The target was a two-component regulator propeller domain-containing protein from Cyanophyceae, possibly a single domain of it.

Target sequence: MRSLLAINRDESEQVWVGTSQGLYIGNVDNWELIPELENRVITALVWDRNNSSLWVGTDRGLFCLLSQGNSWKINEFNIHNSGLGANRVTALTISTGEHKETKLWVGTPSGLSCYTY

Starting antibody Fv, with its heavy chain (HC) and light chain (LC) each numbered sequentially: VH: EVQLQESGPSLVKPSQTLSLTCSVTGDFGTKYNWSWIRKFPGNKLEYMGYINSNEGTYYHPSLKSRISITRDTSKNQYYLQLNSVTTEDTATYYCARYPDGYWGQGTSVTVSS VL: DIVLTQSPATLSVTPGDSVSLSCRASQSVYDELHWYQQKSHESPRLLIKYAKTLQSGIPSRFSGSGSGTDFTLSINSVETEDFGMYFCQQNSTLPLTFGGGTKLEIK

Predicted structure:
Amino acid sequence: MRSLLAINRDESEQVWVGTSQGLYIGNVDNWELIPELENRVITALVWDRNNSSLWVGTDRGLFCLLSQGNSWKINEFNIHNSGLGANRVTALTISTGEHKETKLWVGTPSGLSCYTY
Amino acid sequence: EVQLQESGPSLVKPSQTLSLTCSVTGDFGTKYNWSWIRKFPGNKLEYMGYINSNEGTYYHPSLKSRISITRDTSKNQYYLQLNSVTTEDTATYYCARYPDGYWGQGTSVTVSS
Amino acid sequence: DIVLTQSPATLSVTPGDSVSLSCRASQSVYDELHWYQQKSHESPRLLIKYAKTLQSGIPSRFSGSGSGTDFTLSINSVETEDFGMYFCQQNSTLPLTFGGGTKLEIK
Repeated sequence: MRSLLAINRDESEQVWVGTSQGLYIGNVDNWELIPELENRVITALVWDRNNSSLWVGTDRGLFCLLSQGNSWKINEFNIHNSGLGANRVTALTISTGEHKETKLWVGTPSGLSCYTY
Repeated sequence: EVQLQESGPSLVKPSQTLSLTCSVTGDFGTKYNWSWIRKFPGNKLEYMGYINSNEGTYYHPSLKSRISITRDTSKNQYYLQLNSVTTEDTATYYCARYPDGYWGQGTSVTVSS
Repeated sequence: DIVLTQSPATLSVTPGDSVSLSCRASQSVYDELHWYQQKSHESPRLLIKYAKTLQSGIPSRFSGSGSGTDFTLSINSVETEDFGMYFCQQNSTLPLTFGGGTKLEIK
């Protein structure tokens, strides 16, 4: 199972590859594993350009990778620390609300959640 | 390591409010949820709900109208309040820290006239 | 709610026997299935996390297997200290749910 997302950042293209064994960033010649997501099945990827962050759906939680210069701050969201009803994330998308707020839509087996930030 | 211990009354009359305290020794940090679980006669377990680091709560739908979980970080305690109890609320009540699964020893509560 | 069905309800064995305890979920819980041991008047003790991961301090005679809906806790060469209740718990979907338990007792 693979998910692909290409992002142009600082005039270079970055490619994110979601696999059944984790999340990778790189280009055609060089790939780096995101260690915090090793051995997780990546089910969805969506880029939030306004906040320079990557939302990652997995079989065991939802992750936000927030860009911090040359590194990423990684936050995990699950049934114990958020409003998620289930840990498996099946779908992700971003929309803009009536007041230009960002809405993250999260699909799980237990239903659809919406987070405004 | 963490240790959890339940305390409260062992006998409550029907229609009253059951109030229990969980005292936590060790890491009472904000990265966990703080849960209540009960075991009925006959060994059936029911997850009642939790309070998390952002004061967010989850309550089992069947209990949502009667349950409240709160916490006091200055005392390293969190609390269960279950209103309008009936004999069907007779159970052993446990507090537990998730996701890492540390439980207290349990406290037996009987609801009887 | 996700129903966890444990079998058998009671398992009578002689120390030294090897046993397997079953837990079946009404829908997939992926690998988010944990196993606990509870002896009389004690706190439940976490044995296995995520179906297969043995917890620190738990003897290597305990092991877990399975994914999705069918899970097994195995004990190789049961010791006298192993008798008690065993239950599974799913951590995939709220509300968290528990199996009805298997009592492991001396024959």

All structures and effects on binding described here were predicted by computation, and none was measured.

## Mutant 1: LC E32Y

LC E32Y was predicted to weaken binding greatly relative to the starting design, the initial reference. LC Glu32, in CDR-L1, had packed against the target's Arg60 and Asn87 and hydrogen-bonded to the latter. With tyrosine, the complex could not be modelled reliably. A neutral, bulky ring probably suited this polar site beside an arginine less well than a carboxylate did.

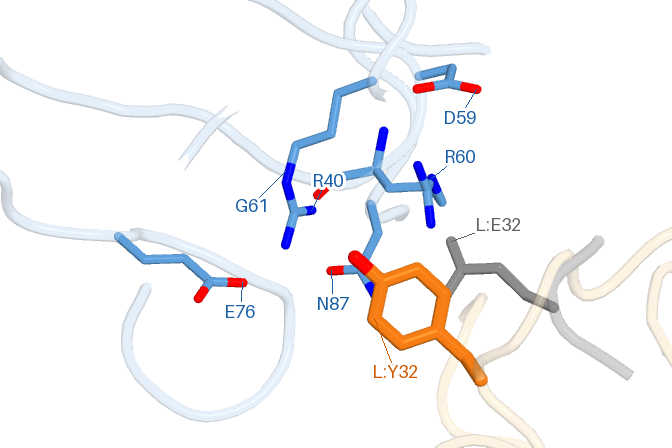
LC E32Y is shown with target Asp59, Arg60 and Asn87 among its neighbours, the old side chain in gray, the new one in orange and target residues in blue. Only one of the repeated predictions is pictured each time, with dashes for its possible hydrogen bonds; the text counts only contacts that most of the models share.

## Mutant 2: LC E32H

LC E32H also reduced predicted binding sharply, leaving the antibody's placement uncertain. Histidine is smaller than tyrosine and can accept a hydrogen bond, but it lacks the charge and flexibility of glutamate. Polarity alone therefore seemed insufficient to preserve the contacts with target Arg60 and Asn87.

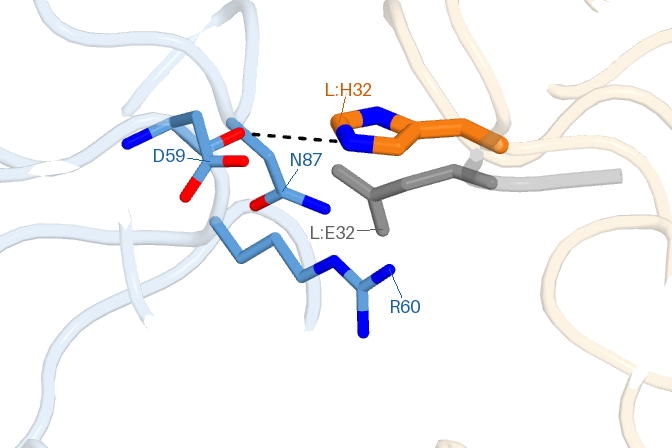
LC E32H is shown beside target Asp59, Arg60 and Asn87.

## Mutant 3: HC N52Q

HC N52Q gave a poorer predicted binder. In the reference, HC Asn52 of CDR-H2 only grazed the target's His80, Asn81 and Ser82, yet lengthening it by a methylene group left no dependable model of the complex. Such marginal contacts did not explain the loss.

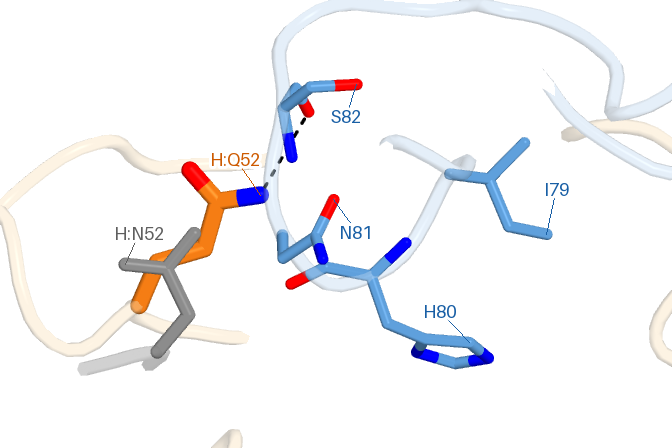
HC N52Q is shown near target Ile79, His80, Asn81 and Ser82.

## Mutant 4: LC D31N + T93M

LC D31N + T93M was predicted to strengthen binding, and this mutant became the reference. In CDR-L1, the salt bridge from LC Asp31 to target Arg60 gave way to simple packing by asparagine. In CDR-L3, LC Thr93 had rested against target Ala86, whereas the longer methionine reached Pro109 as well. The added nonpolar contact was a plausible source of the gain, although this mutant alone could not separate the two replacements.

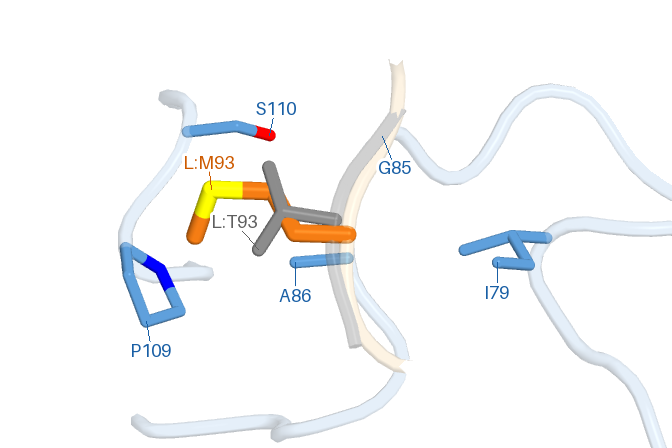
LC T93M is shown with target Ile79, Gly85, Ala86, Pro109 and Ser110.

## Mutant 5: LC M93F

With LC M93F, predicted affinity decreased steeply, and no trustworthy binding mode emerged. Both side chains are hydrophobic, but methionine can bend to follow a surface. The broad, rigid phenyl ring may have been unable to lie against target Ala86 and Pro109 in the same way.

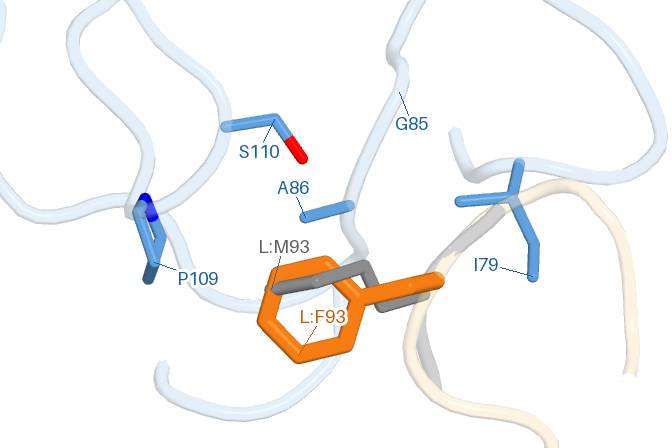
LC M93F is shown with target Ile79, Gly85, Ala86, Pro109 and Ser110.

## Mutant 6: LC E32I + S92T

LC E32I + S92T was predicted to be very harmful, and the complex was too uncertain for contacts to be assigned. Both positions had engaged target Asn87, LC Ser92 through a hydrogen bond between backbones. Isoleucine removed the carboxylate of LC Glu32, while threonine added a branch beside that backbone bond. The earlier mutants made the lost glutamate a likely cause, but the threonine's share remained unknown.

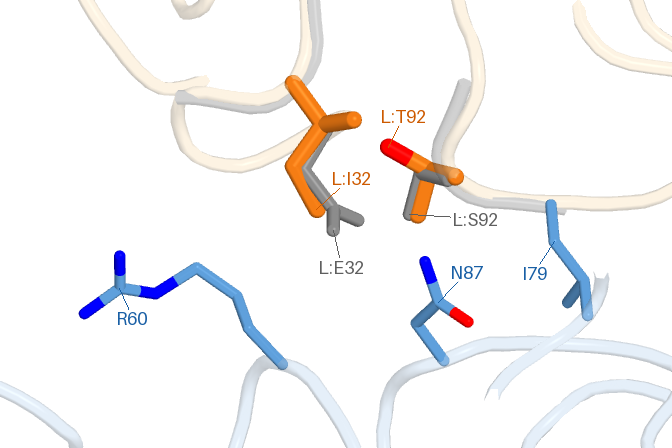
LC E32I + S92T is overlaid on the earlier design's pose, with target Arg60, Ile79 and Asn87.

## Mutant 7: LC M93T

The reversion LC M93T reduced predicted binding. Threonine kept the contact with target Ala86 but no longer reached Pro109. Because LC Asn31 was retained, this comparison isolated the benefit of methionine and supported the inference that its longer nonpolar reach mattered.

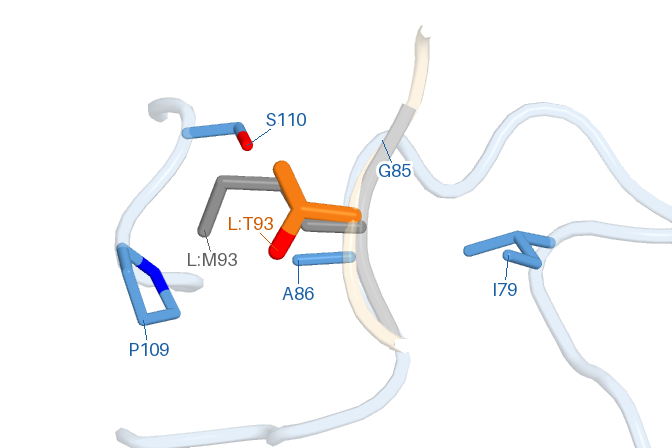
LC M93T is shown with target Ile79, Gly85, Ala86, Pro109 and Ser110.

## Mutant 8: LC N31D + L94E

LC N31D + L94E produced a far poorer predicted binder, with no well-defined docking position. LC Leu94 of CDR-L3 had packed against target Ile79 while its backbone hydrogen-bonded to that of Gly85. Since LC Asp31 had formed a salt bridge with target Arg60 in the starting design, the new charge beside the hydrophobic Ile79 was the likelier cause, though it was not tested alone.

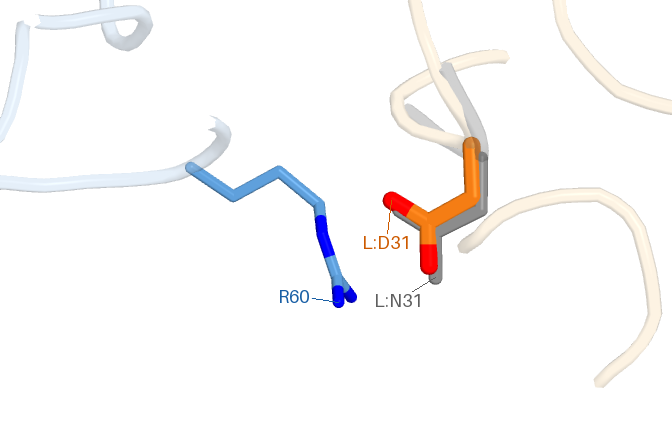
LC N31D is overlaid on the earlier design's pose, next to target Arg60.

## Mutant 9: LC N91W

LC N91W was predicted to weaken binding severely. LC Asn91, in CDR-L3, had packed on and hydrogen-bonded to target His80, and its backbone had bonded to Asn87. Tryptophan kept only the packing.

The disturbance extended to the heavy chain. HC Tyr50 lost its hold on target His80 and the Ile79 backbone, and HC Asn33 switched its hydrogen bond from His80 to that backbone. Although HC Pro99 gained contact with His80, the large indole appeared to disrupt the arrangement around the histidine.

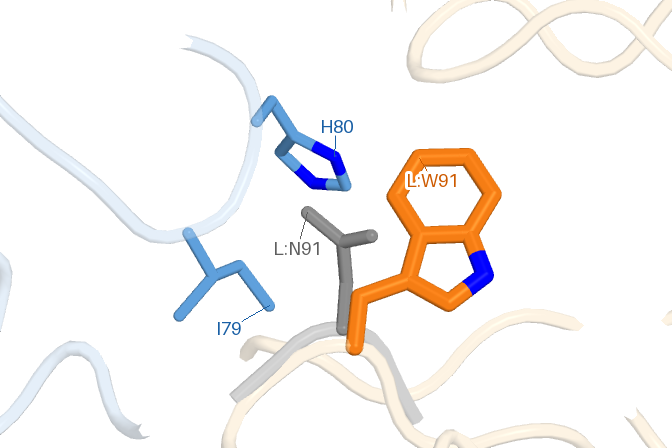
LC N91W is shown beside target Ile79 and His80.

## Mutant 10: HC Y50V

Predicted affinity decreased greatly with HC Y50V. HC Tyr50, in CDR-H2, had packed against target Ile79 and His80 and hydrogen-bonded to the Ile79 backbone. Valine, short and without a hydroxyl, made no persistent contact with the target. A new bond from HC Asn33 to the His80 backbone evidently did not compensate.

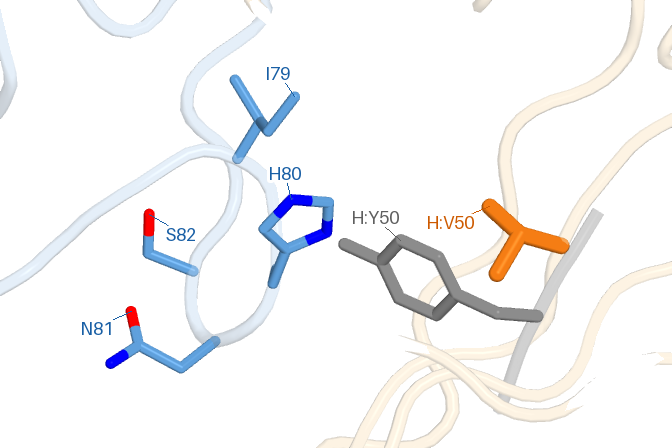
HC Y50V is shown with target Ile79, His80, Asn81 and Ser82.

## Mutant 11: HC Y98E

HC Y98E was predicted to be harmful. HC Tyr98 of CDR-H3 had packed against target His80, and glutamate kept this contact while adding a hydrogen bond. However, HC Asn33 exchanged its bond to His80 for bonds to the backbone of target Ile79 and His80, and HC Tyr50 lost its Ile79 bond and His80 packing. These losses seemingly outweighed the gains, which included packing by HC Pro99 on the histidine.

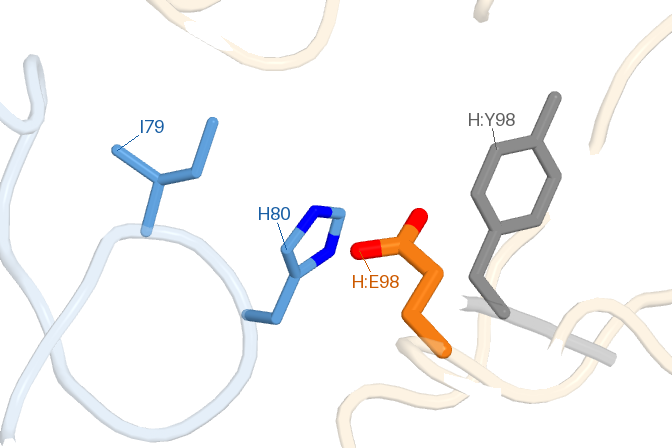
HC Y98E is shown beside target Ile79 and His80.

## Mutant 12: LC N91P

LC N91P reduced predicted binding drastically, and the model did not settle on a credible complex. Proline has no side-chain amide to offer target His80, and its ring may have distorted the backbone that bonded to Asn87. Like tryptophan, it removed a small polar residue that had linked these two parts of the site.

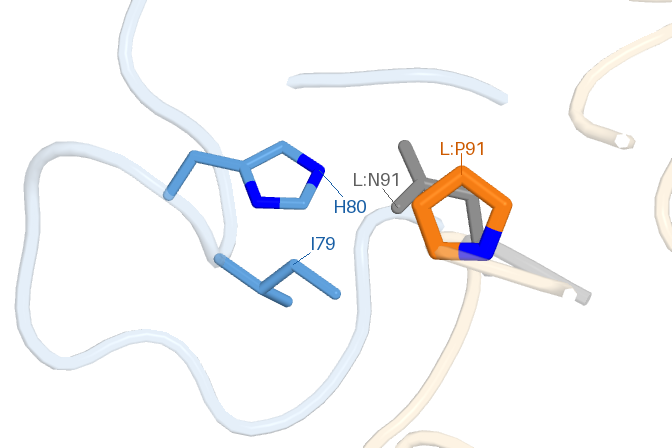
LC N91P is shown beside target Ile79 and His80.

## Mutant 13: LC E32W

LC E32W made a much poorer predicted binder, again without a reliable structure. Tryptophan placed a large, neutral ring where glutamate had met target Arg60 and Asn87. Every residue tried here had been both uncharged and ringed or branched, so the site might have required glutamate's charge, its slender shape, or both.

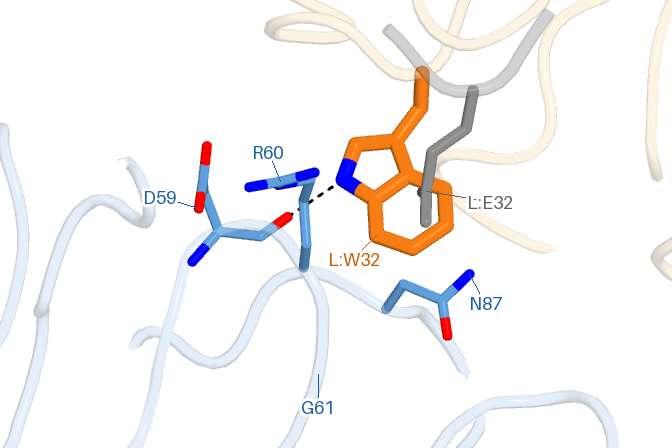
LC E32W is shown with target Asp59, Arg60, Gly61 and Asn87.

## Mutant 14: HC N33Y + Y98F

HC N33Y + Y98F was predicted to weaken binding. In CDR-H1, tyrosine preserved the packing and hydrogen bond that HC Asn33 had made with target His80, but HC Phe98 lost steady contact with the target. HC Asn52 gained a bond to the His80 backbone, while LC Asn31 and LC Glu32 stopped packing on target Arg60 and Asn87, respectively. Either the added bulk or the missing hydroxyl could have shifted the interface.

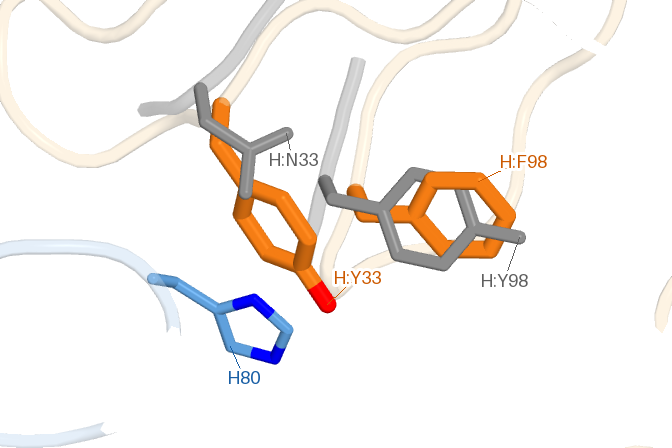
HC N33Y + Y98F is shown around target His80.

## Mutant 15: HC Y98A

HC Y98A lowered predicted affinity. Alanine scarcely reached target His80, and the packing of LC Asn31 on target Arg60 and of LC Glu32 on Asn87 again disappeared. The recurrence suggested that HC Tyr98, besides covering the histidine, helped to position the light chain on the target.

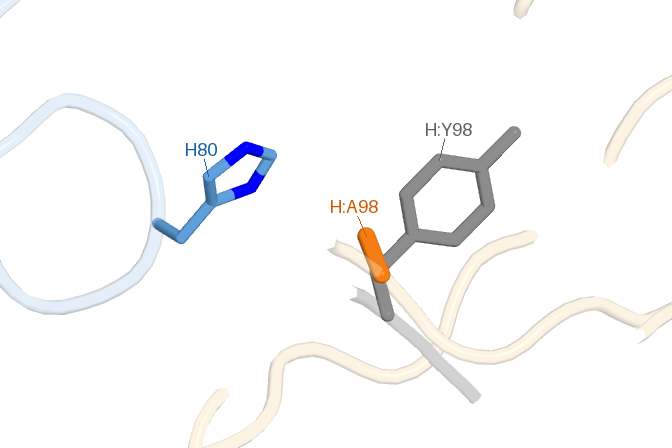
HC Y98A is shown beside target His80.

## Mutant 16: HC N52S + LC M93Q

For HC N52S + LC M93Q, predicted binding was reduced. Serine lost even the glancing contacts of HC Asn52, and the polar glutamine packed on target Ala86 without touching Pro109. HC Tyr50 gave up its bond to the target's Ile79 backbone and its His80 packing, HC Asn33 moved its bond from His80 to that backbone, and HC Pro99 gained contact with His80. The loss at Pro109 echoed the threonine reversion, but neither replacement could be blamed individually.

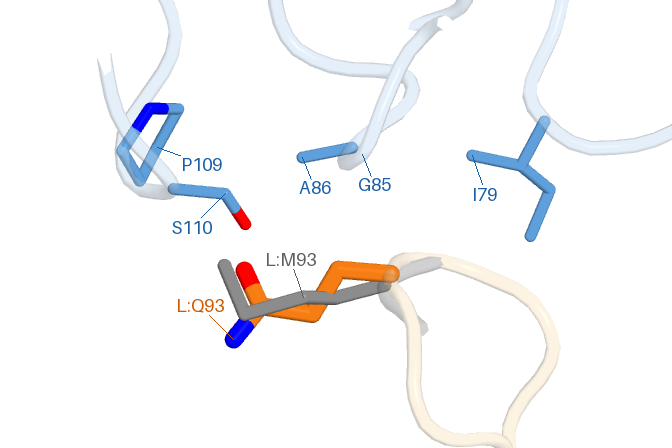
LC M93Q is shown with target Ile79, Gly85, Ala86, Pro109 and Ser110.

## Mutant 17: HC N33S

HC N33S improved predicted binding and was carried into the reference. Serine packed on and hydrogen-bonded to target His80, as asparagine had. The gains lay elsewhere, with HC Asn52 now bonding to the His80 backbone and LC Asn31 to target Arg60. The smaller side chain may have allowed the antibody to settle more closely without giving up the polar contact.

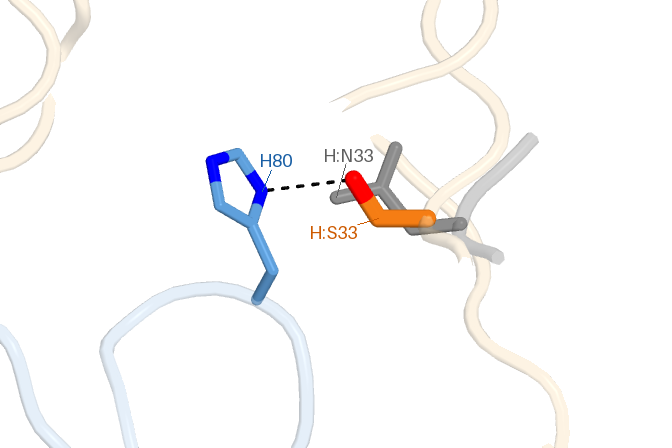
HC N33S is shown beside target His80.

## Mutant 18: LC Y30N

LC Y30N was predicted to be helpful, and the mutant became the reference. LC Tyr30, in CDR-L1, had lain against target Asp59, Arg60 and Arg88. Asparagine kept the packing on Arg60 and formed a hydrogen bond to the Asp59 backbone. A compact amide may have suited this charged patch better than a ring. The contacts explained the gain only partly, since LC Asn31 lost its bond to Arg60 and LC Asn91 its packing on target His80.

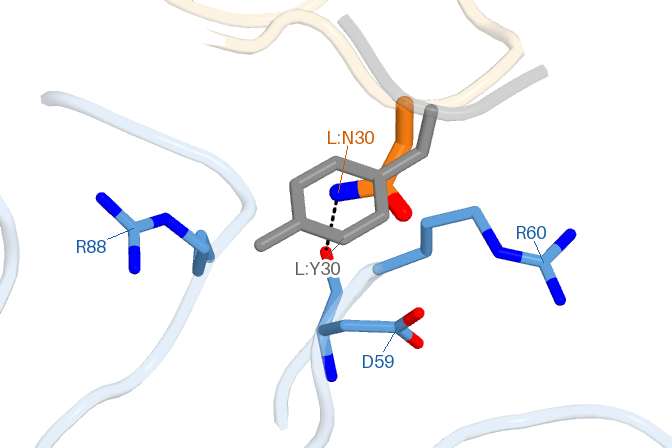
LC Y30N is shown with target Asp59, Arg60 and Arg88.

## What the predictions favored

The best design combined HC N33S with LC Y30N + D31N + T93M. It was a far better predicted binder than the starting design, and its interface was modelled with confidence.

Final sequence: VH: EVQLQESGPSLVKPSQTLSLTCSVTGDFGTKYSWSWIRKFPGNKLEYMGYINSNEGTYYHPSLKSRISITRDTSKNQYYLQLNSVTTEDTATYYCARYPDGYWGQGTSVTVSS VL: DIVLTQSPATLSVTPGDSVSLSCRASQSVNNELHWYQQKSHESPRLLIKYAKTLQSGIPSRFSGSGSGTDFTLSINSVETEDFGMYFCQQNSMLPLTFGGGTKLEIK

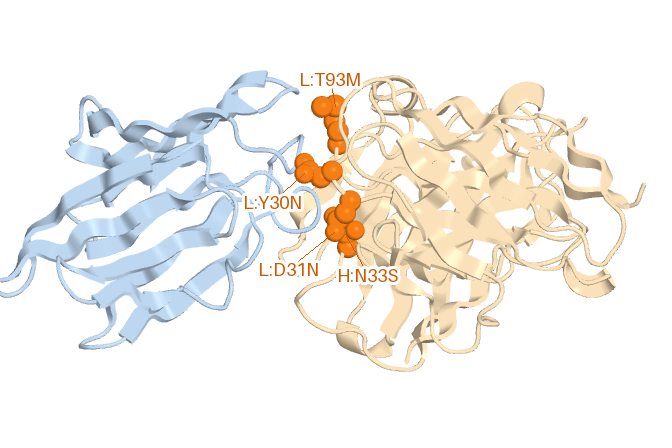
The whole final complex is shown with the target in pale blue, the binder in pale orange and side chains that differ from the start as orange spheres.

The predictions favored a binder that surrounded target His80 from both chains. Small polar residues, HC Ser33 and LC Asn91, supplied hydrogen bonds, while HC Tyr50, HC Tyr98, HC Pro99 and LC Leu96 supplied packing. HC Tyr50 also bonded to the backbone of target Ile79 and Ser82, and HC Asn52 to that of His80.

Around target Asp59, Arg60 and Asn87, the preference was for a short amide at LC position 30 and, strongly, for glutamate at LC position 32. A salt bridge from LC position 31 appeared dispensable. CDR-L3 was best served by backbone hydrogen bonds to target Gly85 and Asn87, together with nonpolar side chains: LC Leu94 against Ile79 and the flexible LC Met93 across Ala86 and Pro109.

The predictions argued against rings at LC positions 32, 91 and 93, against shortening LC Met93 or either heavy-chain tyrosine that packed on His80, and against lengthening HC Asn52. More tentatively, they disfavored a charge beside target Ile79. A new hydrogen bond to His80 did not help when it came at the cost of the existing contacts around that residue.